# A minibinder against Sphingomonas peptide O-xylosyltransferase

The starting design is a 63-residue minibinder that rests two helices and an acidic loop against peptide O-xylosyltransferase from Sphingomonas.

Target sequence: MFSARVRDRSSKDWHVIGYLIQAHANPAQLLRLVEALHSPVARTWIHIDRKAPLTPFETAIGPLATFIDDRVDVHWGGWSQVQATLNLMRRALRDEPGLTHLALLSGADYPLSSSETLLAYLQASGQEHVDTAPFPSTELKKPWSRISKRFVEGGERGGSGKARAIRMLNRVLRLLPDRAVHRRLKGLTLHTGGSWWVISADAGRAILDFVDSGHPSLALFRSARCPDEMFFQTLLSSGLTQRPIGCALTWADWSRRSASPEVLNETHLALFADPNFHLDGIHGTGPCFFVRKMPVDDGTLAAQLRKLWRKPNMTAT

Starting binder: MSDDDDFTEEELQQLVDVFVDAEGTMSDAEFEEFGREAKRAARRGDRSFPYRFGDKTFRLRLR

Co-folded model of the target and the binder:
Amino acid sequence: MFSARVRDRSSKDWHVIGYLIQAHANPAQLLRLVEALHSPVARTWIHIDRKAPLTPFETAIGPLATFIDDRVDVHWGGWSQVQATLNLMRRALRDEPGLTHLALLSGADYPLSSSETLLAYLQASGQEHVDTAPFPSTELKKPWSRISKRFVEGGERGGSGKARAIRMLNRVLRLLPDRAVHRRLKGLTLHTGGSWWVISADAGRAILDFVDSGHPSLALFRSARCPDEMFFQTLLSSGLTQRPIGCALTWADWSRRSASPEVLNETHLALFADPNFHLDGIHGTGPCFFVRKMPVDDGTLAAQLRKLWRKPNMTAT
Amino acid sequence: MSDDDDFTEEELQQLVDVFVDAEGTMSDAEFEEFGREAKRAARRGDRSFPYRFGDKTFRLRLR
């Protein structure tokens, strides 16, 4: 039962987790994700990349989630990925003013626990679960040039046409003198980190208020490289929230040290089944609630992951 | 002292349009030489740099 009405706090009618999903492919896997997230305490909003047809996703998922109309043509490494998240946040907080938490996921994510288990953890932690570190960082390979140079998105794929032209323009832009960053920051301290977070709804509202203020730094982030790894991390570390920063809750396999994480397969199951499995982050250790990147398959891995969810103890105290 | 040390979003879009229009007439080597020439002009302190893509001439603002 999903309801937006204000009432006497009946647990049947109270949605408190907003899942915000960015997806562009594989409607069958997105359905498996949405079904796994389904709960009386949660509601799901989905942004489908404007490049993809919407109808296969709507047909597969039906009323289990809300598809937002304000769709963005998403390009890796550019502001469009942040804009899609902002559009999701705005729609979710408008539709469900009673949300307490927002969880940002991709269509290739999968949970290791129920939404009720996640909610209990979030209520106990009282934290903004986001990976953050000071920017720039030589150690993390996050150079100052990501924001000191101008970047135009859209050159990430293709060997000809518009994509090639944009790549060549970016090479020229990189050779020009650095822009003056500090004047536009107005006291913000730049931070960087992983893109997938779980934050309080109040932090989400503060981020949207910041965007609506027209702050001078917005122009920097709109033409920065990989702003999805910088924008939210900077704001959350710059006093927009009174909650402490905690360990992010999403795991991915970076063992091959490539530009993207490994696709999950059955060899990962032993890791996820280990009761000592936990995340290590800049803000300490924490439980893993989400894993990525799910394969294009027949649903076998999702079913195997679902079996790893801890069953309630029948004699629990 | 001016605060216009950055391209506006409109200026960046205009550059995108120019580069897209020129794409079919320039090799990678020609784009790279253009970049090196623009860098040399910027190091000299030039405010702008004229450039040629095919038979078209444009002016790149360097600051």

Binder residues L15, V16 and F19 in helix 1, with F31 and F34 in helix 2, cover a nonpolar surface formed by target V152, A165, M168, L169 and V172. Binder E23 and D28 pair with target R164, while D5 and D6 in the loop reach target R150, R179 and R183. All structures and binding outcomes here are computed predictions, not experimental measurements.

Each mutant is built from and compared with the incumbent, the best design so far.

## D6W and E23T

What happens when loop residue D6 becomes tryptophan and E23 in helix 1 becomes threonine? The pair is predicted to diminish binding. W6 settles against target L176 and P177 and hydrogen-bonds to the P177 backbone, but gives up salt bridges to R150 and R179. T23 still touches target R164 without pairing with its charge, and leaves G161 and A165. Lost charge pairing at either site could be responsible.

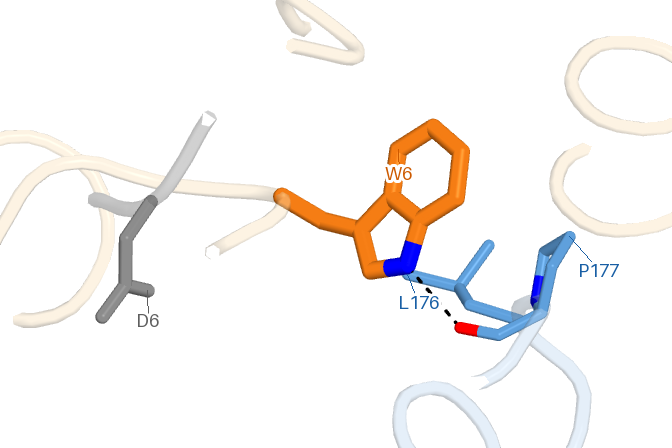
D6W near target L176 and P177, with the old binder overlaid on the new pose, the old side chain gray, the new one orange and target residues blue. Each close-up shows one of several predicted models, with close polar atoms joined by dashes; the description keeps to bonds found in a majority of the models.

## E9S and L12V

How does helix 1 fare with the smaller side chains of E9S and L12V? This mutant is predicted to bind less well. S9 drops the salt bridge to target R222. L12 only grazes target V152, L173 and S223, whereas V12 sits against V152, which loses its contact with binder V16. The effects of the two replacements cannot be separated here.

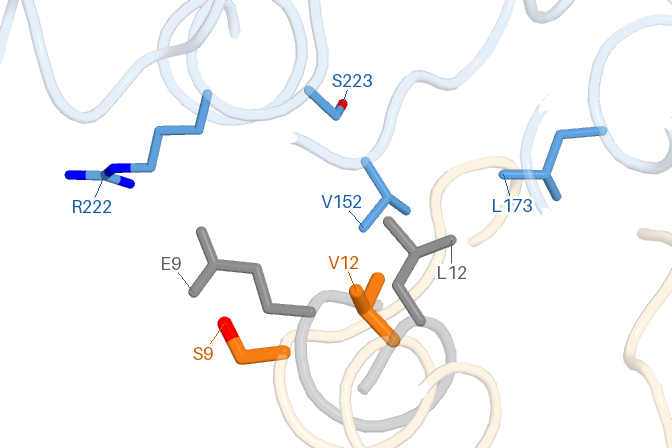
L12V and E9S with target V152, L173, R222 and S223.

## V16A

What does trimming V16 in helix 1 to alanine do? It is predicted to diminish binding. Valine rests against target V152, while alanine only skims V152 and L169, and binder D5 also loses its hydrogen bonds to target R150 and A180. Alanine is probably too small to fill this nonpolar spot.

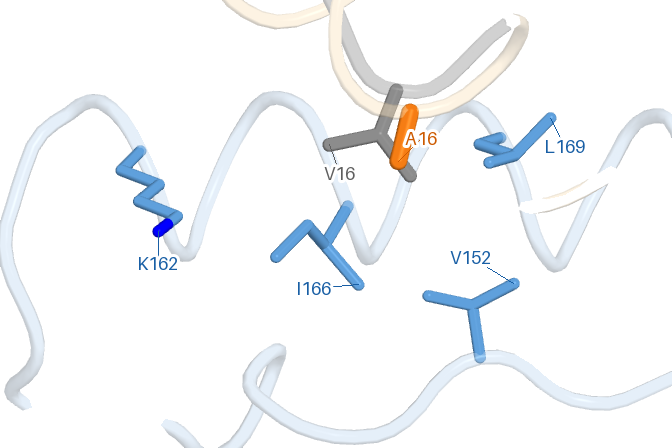
V16A among target V152, K162, I166 and L169.

## K39M

And if K39 in helix 2 becomes methionine? The replacement is predicted to boost binding greatly, and this mutant becomes the incumbent. Lysine touches only target L175, but methionine lies across R171, V172 and L175. Nearby, binder F31 gains target A165, E32 pairs with R164 and R43 reaches L175, although F34 leaves V172. A flexible, uncharged chain likely suits this largely nonpolar face of the target helix better than a charged one beside R171.

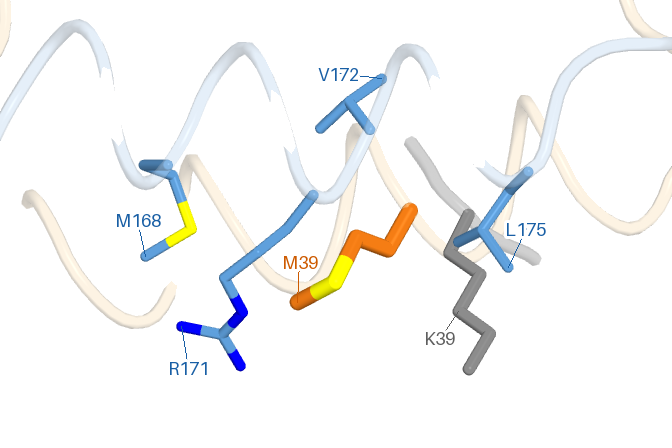
K39M with target M168, R171, V172 and L175, the old binder overlaid on the new pose.

## F7N and D28P

What follows from F7N in the loop together with D28P in helix 2? Predicted binding falls sharply. The F7 ring lies against target R150 and L176, and D28 pairs with target R164, but neither new residue keeps a lasting contact. Binder L12 and V16 also lose target L173 and L169, respectively. The missing ring, the missing charge or both may account for the drop.

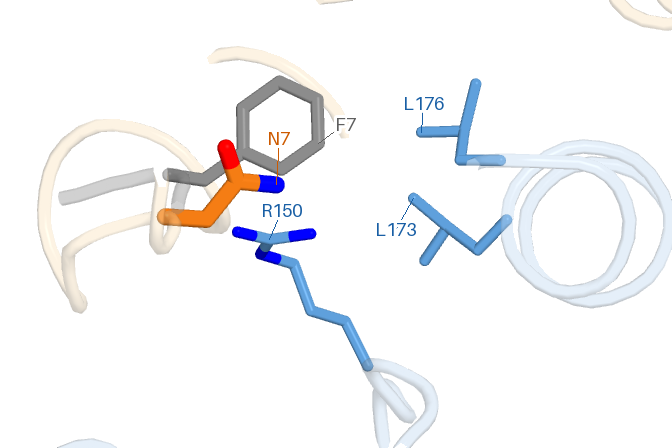
F7N beside target R150, L173 and L176.

## E9P

Does proline in place of E9, early in helix 1, make a difference? Predicted binding is essentially unchanged, so the incumbent stays. The salt bridge to target R222 disappears with nothing in its place, suggesting that it contributes little. Proline is often tolerated in the first turn of a helix.

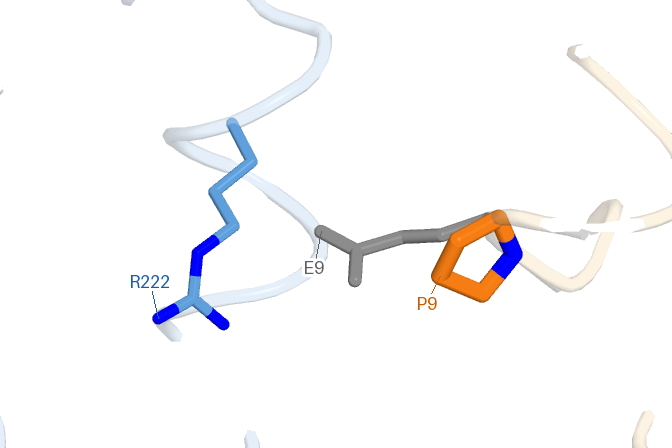
E9P and target R222.

## E9P and P50A

What if E9P comes with P50A, in the binder's first strand? Together they are predicted to boost binding, and both join M39 in the incumbent. P9 again forgoes target R222, and position 50 has no lasting target contact before or after. Elsewhere, binder D5 gains a hydrogen bond to the target A180 backbone and a salt bridge to R184, while L12 and E23 lose some packing. Since E9P alone is neutral, P50A appears to make the difference, at least alongside P9, though its own contacts do not explain why.

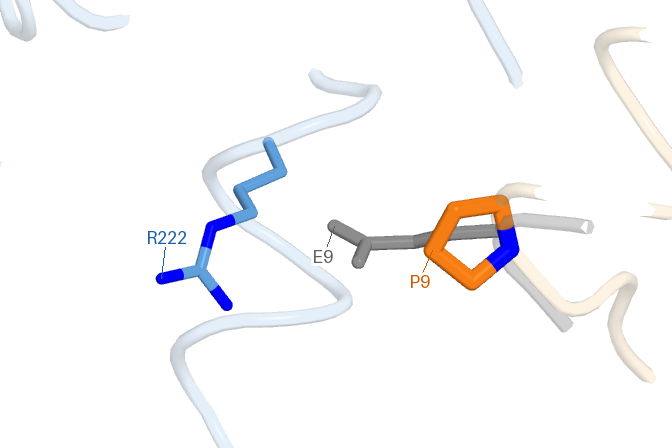
The E9P replacement of this pair, with target R222.

## R43L

How does leucine compare with R43 in helix 2? Binding is predicted to hold steady, and the replacement is not kept. Both side chains lean on target L175, so that contact apparently needs no positive charge. In the loop, binder D6 gains a salt bridge to target R184 as D5 loses its bridge to R183.

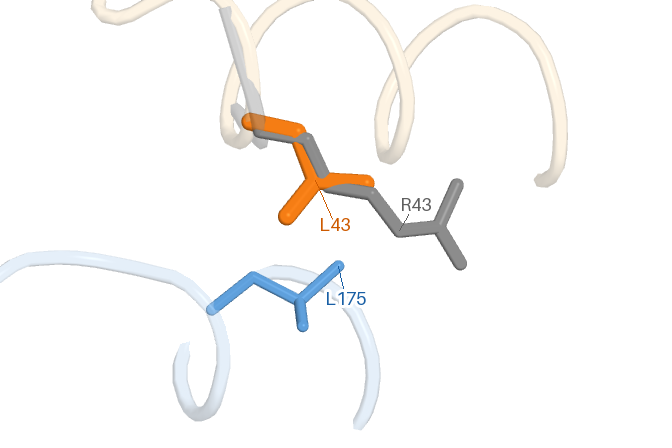
R43L next to target L175.

## D6Y and R43L

What does R43L do when paired with D6Y in the loop? The combination is predicted to diminish binding. Y6 exchanges salt bridges with target R150 and R179 for contact with L176 and P177, and L43 moves from target L175 to those same residues. Because R43L alone changes little, tyrosine is the likelier cause. As with tryptophan, an aromatic ring seems a poor trade for the charge.

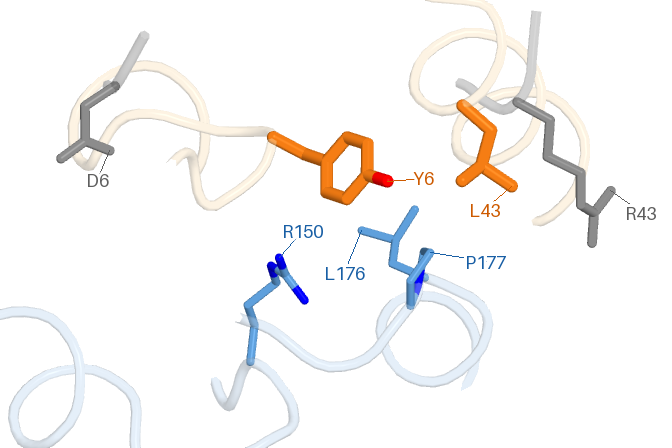
D6Y and R43L with target R150, L176 and P177, the old binder overlaid on the new pose.

## V16F and F31Q

Suppose helix 1 gains a ring through V16F while helix 2 loses one through F31Q? A large loss of binding is predicted. Position 16 leaves target V152 and L169 for K162, A165 and I166, while Q31 retains target M168 but loses R164 and A165. The whole binder shifts, and its D5 loses bonds to target R150, A180 and R183. Crowding at 16, reduced nonpolar cover at 31, or both could drive this.

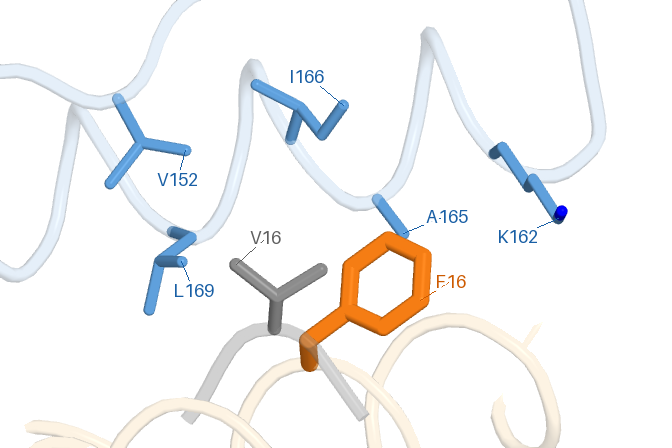
V16F among target V152, K162, A165, I166 and L169.

## D3A

What comes of replacing D3, near the binder's N-terminus, with alanine? The prediction shows no real change, and the incumbent stands. D3 contacts target R184 and forms a salt bridge with it, whereas alanine makes no stable contact. That pairing may be dispensable because binder D5 also engages R184.

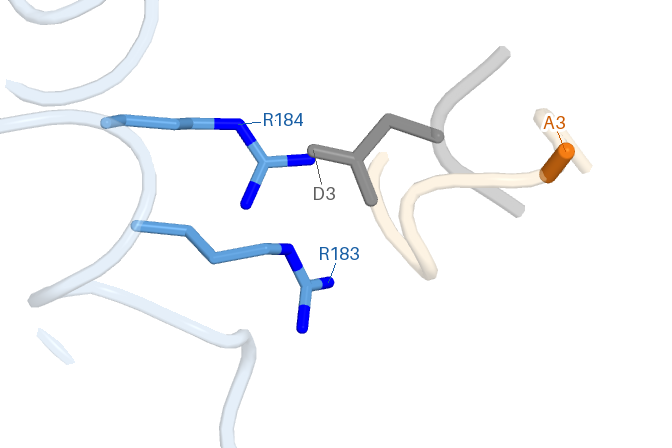
D3A near target R183 and R184.

## D6L

How does leucine serve in place of loop residue D6? It is predicted to diminish binding severely. Aspartate bridges target R150 and R179, which leucine cannot do. The mutant cannot be placed reliably on the target, so its new contacts are unknown. Still, this single replacement agrees with the tryptophan and tyrosine mutants in suggesting that negative charge matters here.

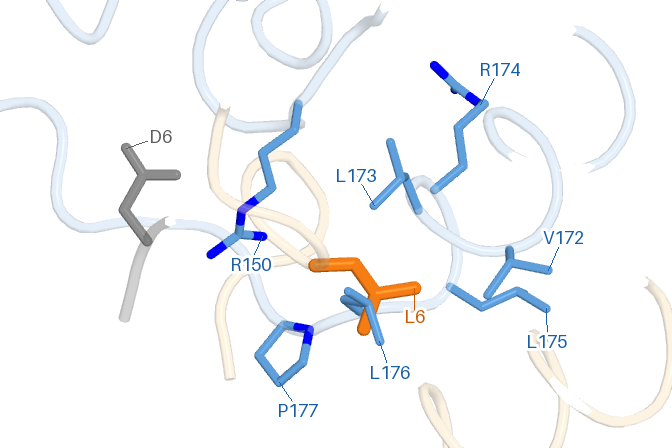
D6L overlaid on the earlier design's pose, with target R150 and V172 through P177.

## E23F and A38V

What is the effect of adding nonpolar bulk with E23F in helix 1 and A38V in helix 2? Modelled binding drops steeply. E23 pairs with target R164 and hydrogen-bonds to the G161 backbone, while F23 merely brushes A165 and M168. Position 38 goes from grazing target V172 to resting on L175. The binder shifts, with F7 losing target L176 and F19 losing V172. Losing E23's polar contacts is a plausible cause, but the larger residue at 38 may contribute.

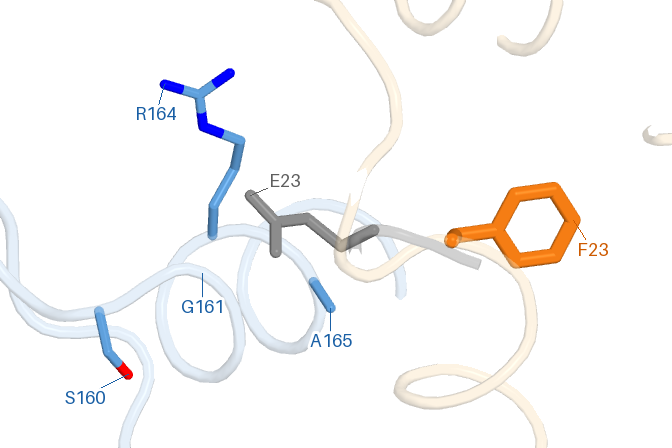
E23F with target S160, G161, R164 and A165.

## G24A and D28P

Where do G24A in helix 1 and D28P in helix 2 leave the design? Predicted binding stays about level, and neither is carried forward. Position 24 makes no lasting target contact either way. P28 gives up the salt bridge and hydrogen bond to target R164, while binder E23 gains packing against that arginine. Unless G24A compensates, D28 seems dispensable, which points tentatively to F7N in the earlier pairing with D28P.

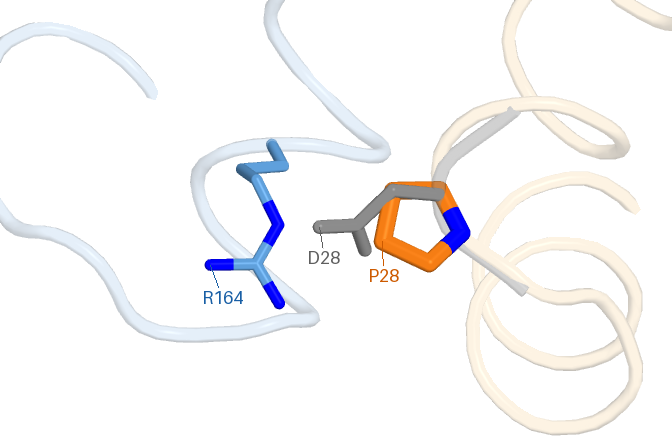
D28P beside target R164.

## The resulting design and what the target wants

The best design carries E9P, K39M and P50A. It is predicted to bind far better than the starting design, with a confidently modelled interface.

Final binder: MSDDDDFTPEELQQLVDVFVDAEGTMSDAEFEEFGREAMRAARRGDRSFAYRFGDKTFRLRLR

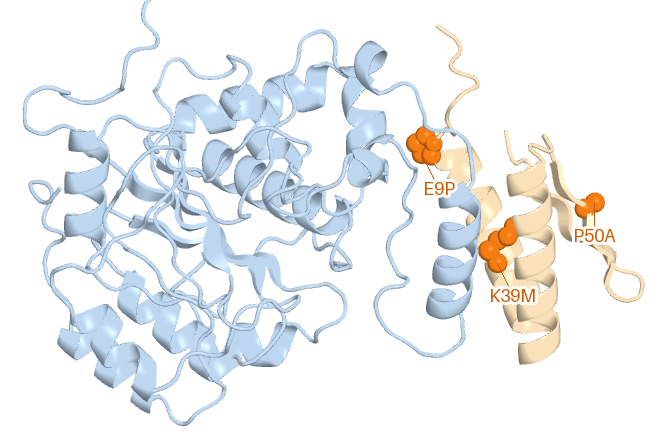
The whole final complex, with the target pale blue, the binder pale orange and the side chains changed by E9P, K39M and P50A as orange spheres.

The predictions favor a nonpolar core flanked by acids that meet the target's arginines. The clearest preferences are methionine at binder position 39, spanning target R171, V172 and L175; aspartate at 6, pairing with target R150 and R179; and a medium-sized nonpolar residue such as valine at 16, against target V152 and L169.

Binder F7, E23 and F31 also look worth keeping, though the evidence comes from paired replacements. Binder D5 and F19 are well connected but untested. Alanine at 50 is favored alongside proline at 9, for reasons that remain unclear.

The charges at binder positions 3, 9 and 43, and probably 28, appear optional, so a salt bridge alone does not show that a residue matters. The predictions argue against making position 6 hydrophobic or shrinking position 16 and, less firmly, against removing the acid at 23, enlarging 16 or putting polar residues at 7 and 31.